User: A lone phenylalanine sits on a strand of this target, uroporphyrinogen-III C-methyltransferase from Vibrionaceae, possibly just one domain of it. How does an 86-residue minibinder meet it?

Target: MTNHTSLNSGFVSLVGAGPGDPDLLTVKGHRVIQQADVVVYDRLVSAEILALANENAEMVYVGKKLDYHCVPQDQINQILVDKAQAGKRVVRL

Starting binder: LKIEAYPANDGPPPSIEPYVQDGRIYAELYEFVNGEDIYYDVEYVRRDGRYVFIVYDEDGNEVPVEDLSDDLRALLSIALTHVNNQ

This is the structural model for those sequences.
């Protein structure tokens, strides 16, 4: 008997929420946002979608800062993994 | 660690779950397409001090990453960061 062992606890969900209209979210996407401990988002995500997050969620902005480019994807991935490895439910919008 | 993607459509979400078996790192990569469950095996191999991955289909044939959907590629990217974070 050889059981595989999952690498660390935690969970990451990628939710397509860039269009800004919360009526375009699936029920599953809405639920995942509401249950998240950490919400990672860029400036394309509407205020209406961000409002779906629970009040205790940590909100992490990874969008463009002034005239600079957005946070590189590798750095976004590192944020997602670091939070998930700490046992958090992480959503990337 | 399990990573799932939630596109605009209903249905089982595509996902990746890395695991360790016999001292080696693998992952199960999954998507649901046109009513069918599709599983890929992912193998992690250490090259030049960091892990890279190889994706195999159910027949054991290597699948180029560029042939995979955007969702699967995003999942693989995050999982690779996780594996290299160990």

Advisor: Every structure and binding outcome here is predicted by computer rather than measured. The binder's first strand pairs with the target strand carrying that phenylalanine, F11. Its helix lies against target residues N77 to Q85, and its second strand meets the target's N-terminal loop.

User: The first round changes N to W at position 85. This loop residue hydrogen-bonds to target Q78, D82 and Q85 and touches V81. Would the variant lose grip?

Advisor: Yes, its predicted grip loosens. The tryptophan only rests against target Q85, and binder L1 loses contact with target L7, G10 and F11. A bulky ring probably suits this polar patch poorly. The starting design stays.

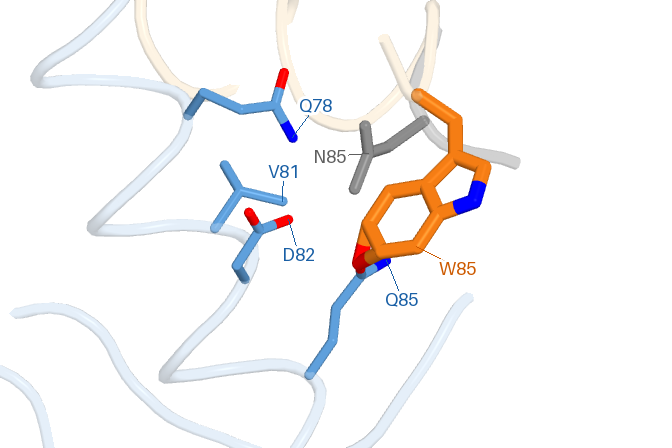
N to W at position 85 beside target Q78, V81, D82 and Q85, with the old side chain gray, the new one orange and target residues blue. Only one of the repeated predictions is pictured each time, with dashes for its possible hydrogen bonds; the discussion ignores those that don't recur across predictions.

User: Suppose we change L to M at position 1. The leucine touches target G10 and F11, and its backbone bonds to S6, L7 and N8. Would the binder become poorer?

Advisor: No, it is predicted to be better, and becomes the best design so far. Methionine keeps those backbone bonds but lies against target A84 and Q85 instead, while binder H82 gains a backbone bond to Q85. The flexible, unbranched chain may reach the target helix more easily.

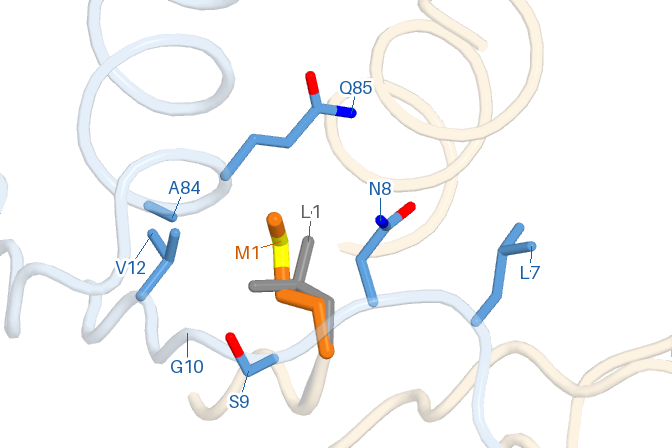
L to M at position 1, near target L7, N8, G10, A84 and Q85.

User: Should N to S at position 85 be avoided, given the asparagine's bonds to target Q78, D82 and Q85?

Advisor: Not necessarily; the prediction is neutral. Serine holds only the bond to target Q78, and binder H82 loses its backbone bond to Q85. A small polar residue seems sufficient here, but the asparagine stays.

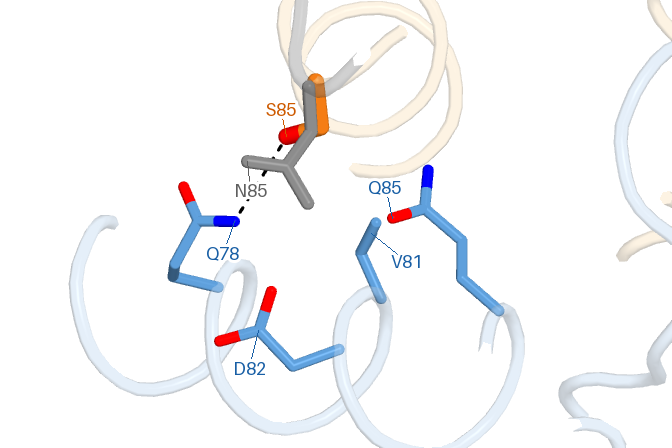
N to S at position 85, with target Q78, V81, D82 and Q85.

User: Binder Y6 touches target S13, V15, K28 and V32, with backbone bonds to L14 and G16. Does Y to L at position 6 favour or disfavour binding?

Advisor: Neither, by prediction, so the tyrosine remains. Leucine gives up target S13 and G16 but keeps the rest, and binder E4 gains a salt bridge to K28. Either hydrophobic side chain can apparently cover the two valines.

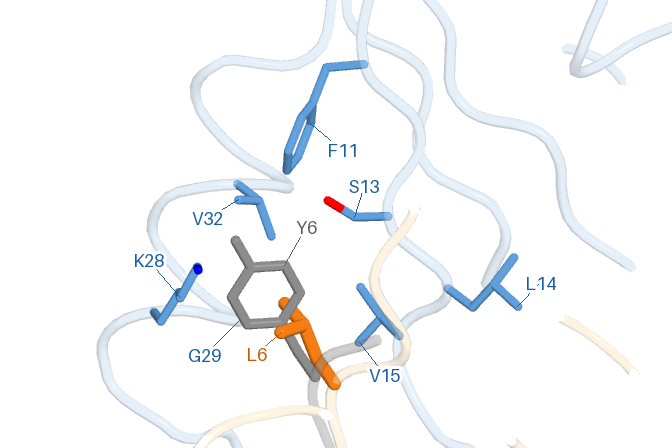
Y to L at position 6, among target S13, V15, K28 and V32.

User: What happens with P to D at position 64, a loop residue without lasting target contact?

Advisor: Predicted binding stays level, and the change is dropped. The aspartate makes no stable contact either, so its charge probably matters little here.

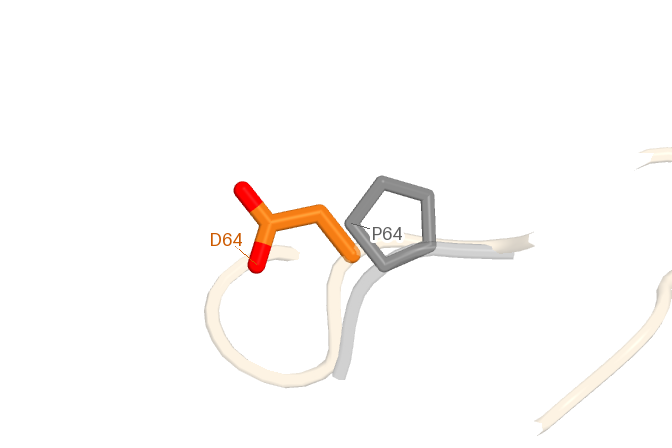
P to D at position 64, with no target residue near enough to draw.

User: Binder Q86 only brushes target L7, N8 and Q85. Would Q to H at position 86 give a stronger or weaker binder?

Advisor: Weaker, in the prediction, so the glutamine stays. Histidine finds no lasting contact, and binder H82 loses its backbone bond to target Q85. The stiffer ring may fit less easily, though such faint contacts explain little.

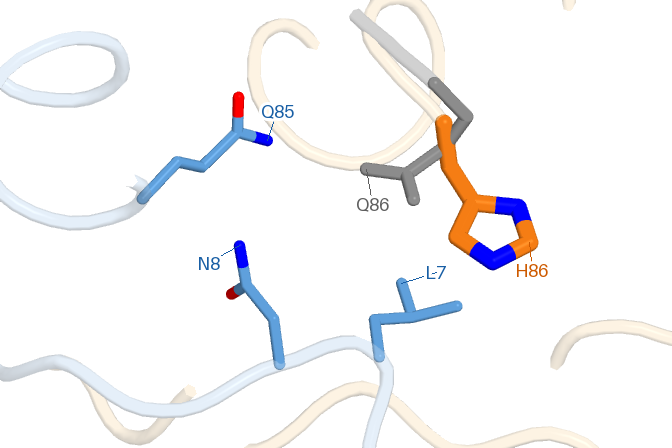
Q to H at position 86, near target L7, N8 and Q85.

User: Now take G to E at position 11 with P to V at position 18. The glycine grazes target K28, and the proline's backbone bonds to target L7. Would this variant lose grip?

Advisor: Yes, the modelled grip loosens, and neither change is kept. The glutamate has no stable contact, while the valine keeps the L7 bond, touches that side chain and adds a backbone bond to target S6. These contacts do not explain the loss. Replacing glycine or proline can alter a loop's shape, but neither change can be singled out.

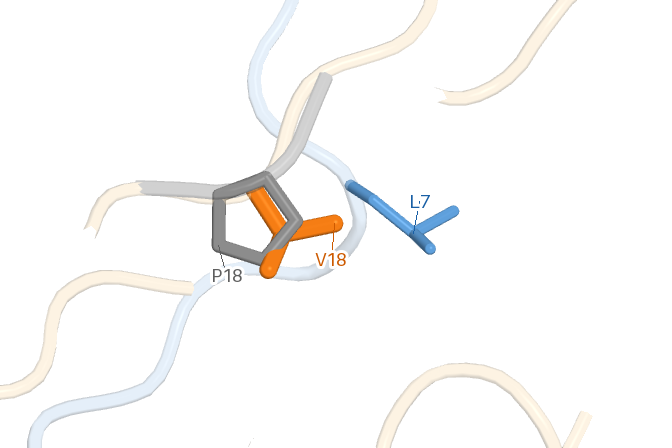
P to V at position 18, beside target L7.

User: Suppose we combine E to R at position 17 with P to A at position 18. The glutamate lightly touches target S6, and the proline has its backbone bond to L7. Would the binder become poorer?

Advisor: Yes, far poorer by prediction, so both are discarded. Arginine makes no lasting contact, and alanine only skims target S6, without the L7 bond. Binder M1, H82 and N85 each lose a contact with target Q85. The charge reversal, a loop loosened without its proline, or both could be responsible.

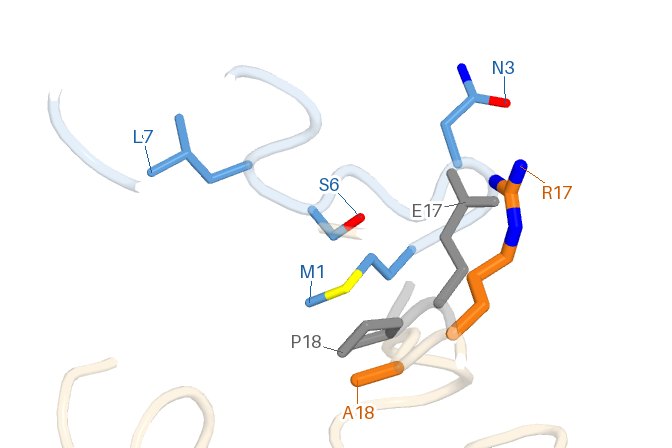
E to R at position 17 and P to A at position 18, near target S6 and L7.

User: Binder H82, on the helix, touches target L7, N8, V81 and Q85, hydrogen-bonding to Q85 and the L7 backbone. Should H to D at position 82 be avoided?

Advisor: No, it boosts predicted binding and joins M1 in the best design so far. Aspartate leaves target L7 and hydrogen-bonds to N8 and Q85, still touching V81. Binder M1 gains contact with target G10 and V81, and binder K2 forms a backbone bond to G10, though binder N85 packs less against Q85. A compact carboxylate suits the two target amides and may leave room for the binder's N-terminus to settle.

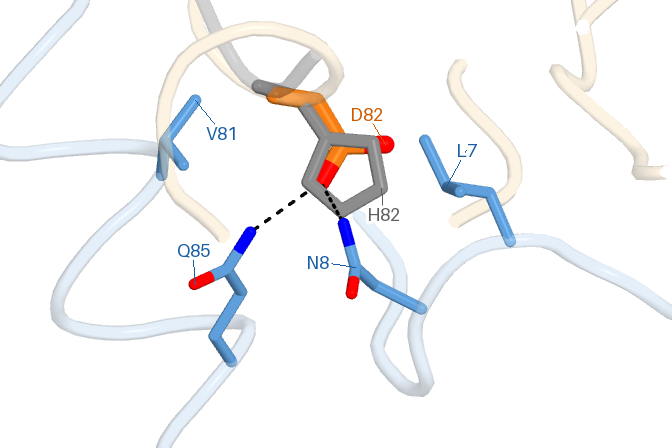
H to D at position 82, among target L7, N8, V81 and Q85.

User: Comment on whether A to G at position 8 favours binding. The alanine just grazes target L24 and T26.

Advisor: It is predicted to make no real difference and is not kept. Glycine still brushes target T26, so the lost methyl group probably contributes little.

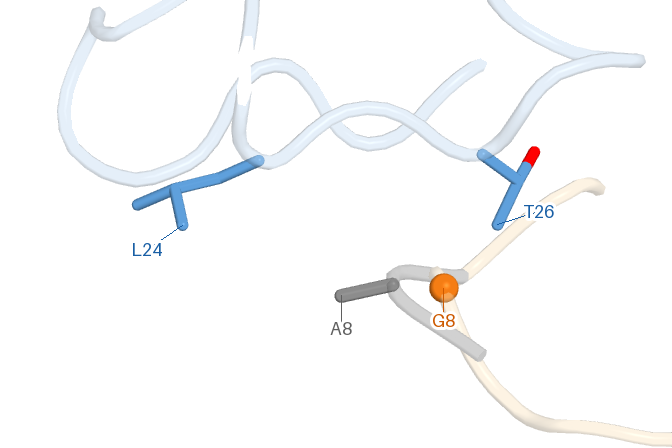
A to G at position 8, near target L24 and T26.

User: Binder V83 rests against target L7. What happens with V to M at position 83?

Advisor: Predicted binding deteriorates, so the valine stays. Methionine loses L7, and binder E17, P18 and Y19 lose their links to target S6, L7 and H4, respectively. The longer chain may disturb the surface on which the target's N-terminal loop lies.

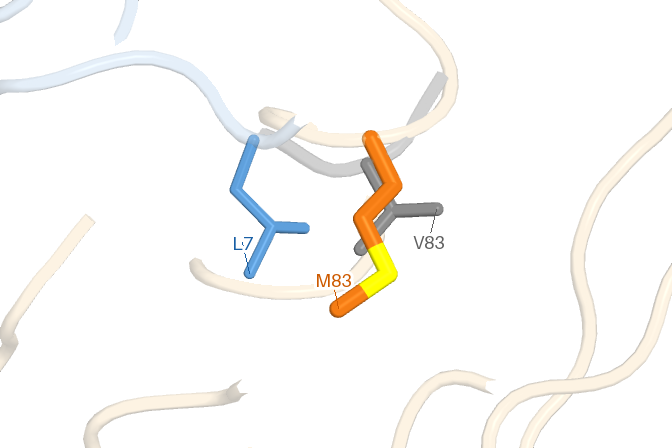
V to M at position 83, beside target L7.

User: Binder E4 lies against target F11, with backbone bonds to V12 and L14. Would E to V at position 4 make a stronger or weaker binder?

Advisor: Neither; the prediction is comparable, and the glutamate stays. Valine keeps the same contacts. Strand pairing uses the backbone, which may explain the tolerance.

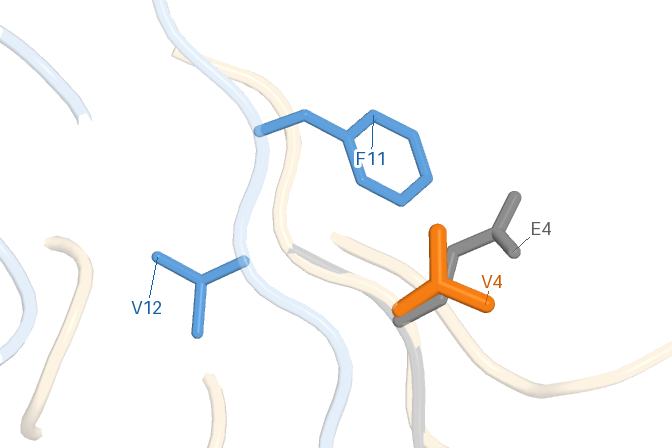
E to V at position 4, with target F11 and V12.

User: Binder R46, on the fourth strand, has no lasting target contact. Would R to M at position 46 cost any grip?

Advisor: No, the computed grip stays the same, and the change is set aside. Methionine does not engage the target either, presumably being too distant.

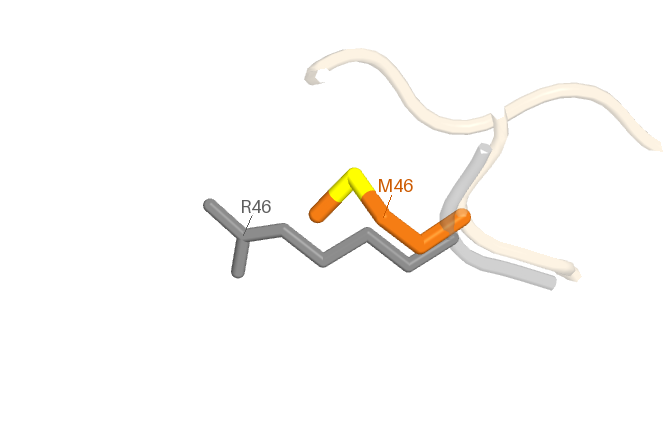
R to M at position 46, with no target residue within drawing range.

User: Suppose E to R at position 4 comes with E to D at position 17. The first glutamate touches target F11 and pairs with V12 and L14; the second now hydrogen-bonds to target S6. Would the binder become poorer?

Advisor: No, it is predicted to be better, and both changes enter the best design so far. Arginine keeps the same contacts. Aspartate keeps the S6 bond and also nestles against that serine, while binder V20 loses target T5 and L7. The shorter acid may hold S6 more snugly, but neither change is tested alone, so the credit cannot be assigned.

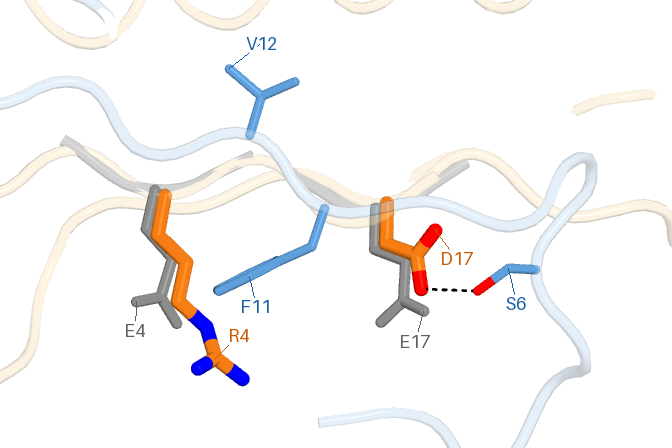
E to R at position 4 and E to D at position 17, with target S6, F11 and V12.

User: Binder I25, on the third strand, contacts target L7. Should I to G at position 25 be avoided?

Advisor: Yes, predicted binding drops sharply, so the isoleucine stays. Glycine has no side chain to support L7, and binder M1, K2 and D17 lose their bonds to target N8, G10 and S6, respectively. Removing this hydrophobic support probably unseats the target loop, and glycine may also weaken the binder's strand.

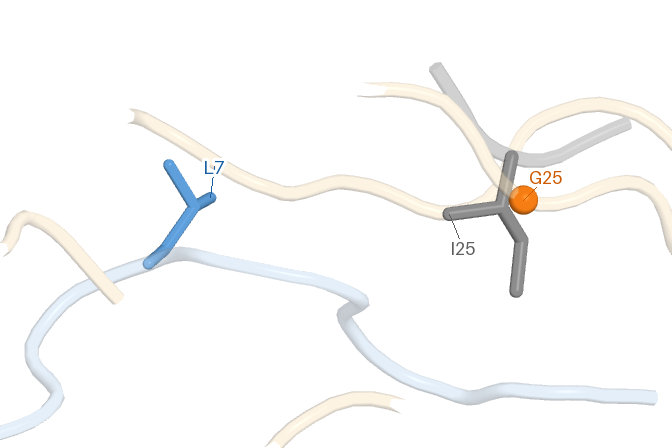
I to G at position 25, beside target L7.

User: Binder M1 now touches target G10, V81 and A84, with a backbone bond to N8. Does M to F at position 1 favour or disfavour binding?

Advisor: It strongly disfavours predicted binding and is dropped. Phenylalanine touches target F11, V12, V81, A84 and Q85, but the binder shifts and the N8 bond disappears. Binder K2 loses target G10, R4 loses F11 and D17 loses S6. The rigid ring seems to fit only by displacing the interface around it.

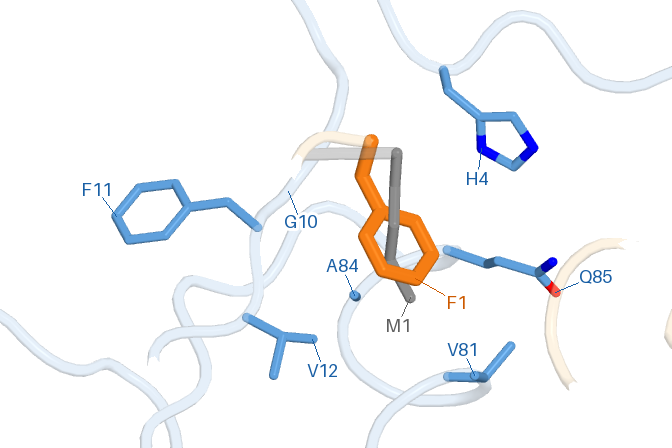
M to F at position 1, among target G10, F11, V12, V81, A84 and Q85.

User: What happens with M to W at position 1 plus Y to L at position 6? The methionine meets target N8, G10, V81 and A84; the tyrosine spans target S13 to G16, plus K28 and V32.

Advisor: Predicted binding deteriorates greatly, and neither change is kept. The binder cannot be placed reliably, so no new contacts can be described. Leucine alone is neutral in an earlier design and phenylalanine at position 1 fares badly, which makes the bulky tryptophan the likelier cause.

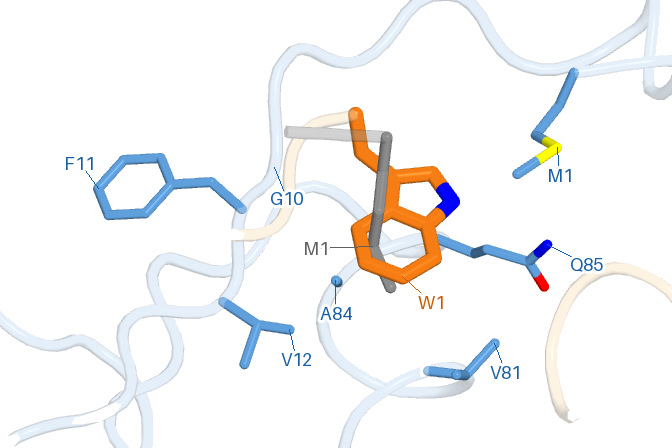
M to W at position 1, with target G10, F11, V12, V81, A84 and Q85.

User: Which design is best overall, and what does this target want?

Advisor: The best carries L to M at position 1, E to R at position 4, E to D at position 17 and H to D at position 82. It is predicted to bind far better than the start, with a confidently modelled interface.

Final binder: MKIRAYPANDGPPPSIDPYVQDGRIYAELYEFVNGEDIYYDVEYVRRDGRYVFIVYDEDGNEVPVEDLSDDLRALLSIALTDVNNQ

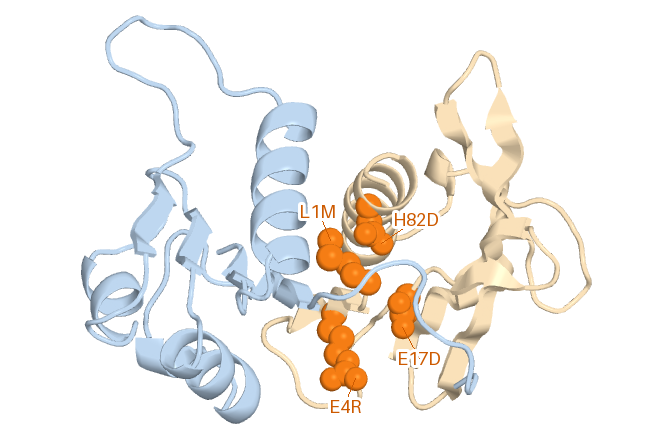
The final complex, with the target pale blue, the binder pale orange and side chains that differ from the start as orange spheres.

The predictions favour a first strand paired along target G10 to G16, with latitude at binder position 4 and a hydrophobic residue at 6 covering target V15 and V32. Position 1 does best with flexible methionine, between the target's strand and helix.

Around target L7, they favour hydrophobic support from binder I25 and V83, with P18 retained and an acid at 17 bonding to target S6, although positions 17 and 18 are only changed in pairs. Along the target helix, binder S77, I78 and T81 supply untested contacts. Aspartate at 82 suits target N8 and Q85, and a small polar residue at 85 suits target Q78.

They disfavour aromatic rings at binder position 1, tryptophan at 85, histidine at 86, methionine at 83 and glycine at 25.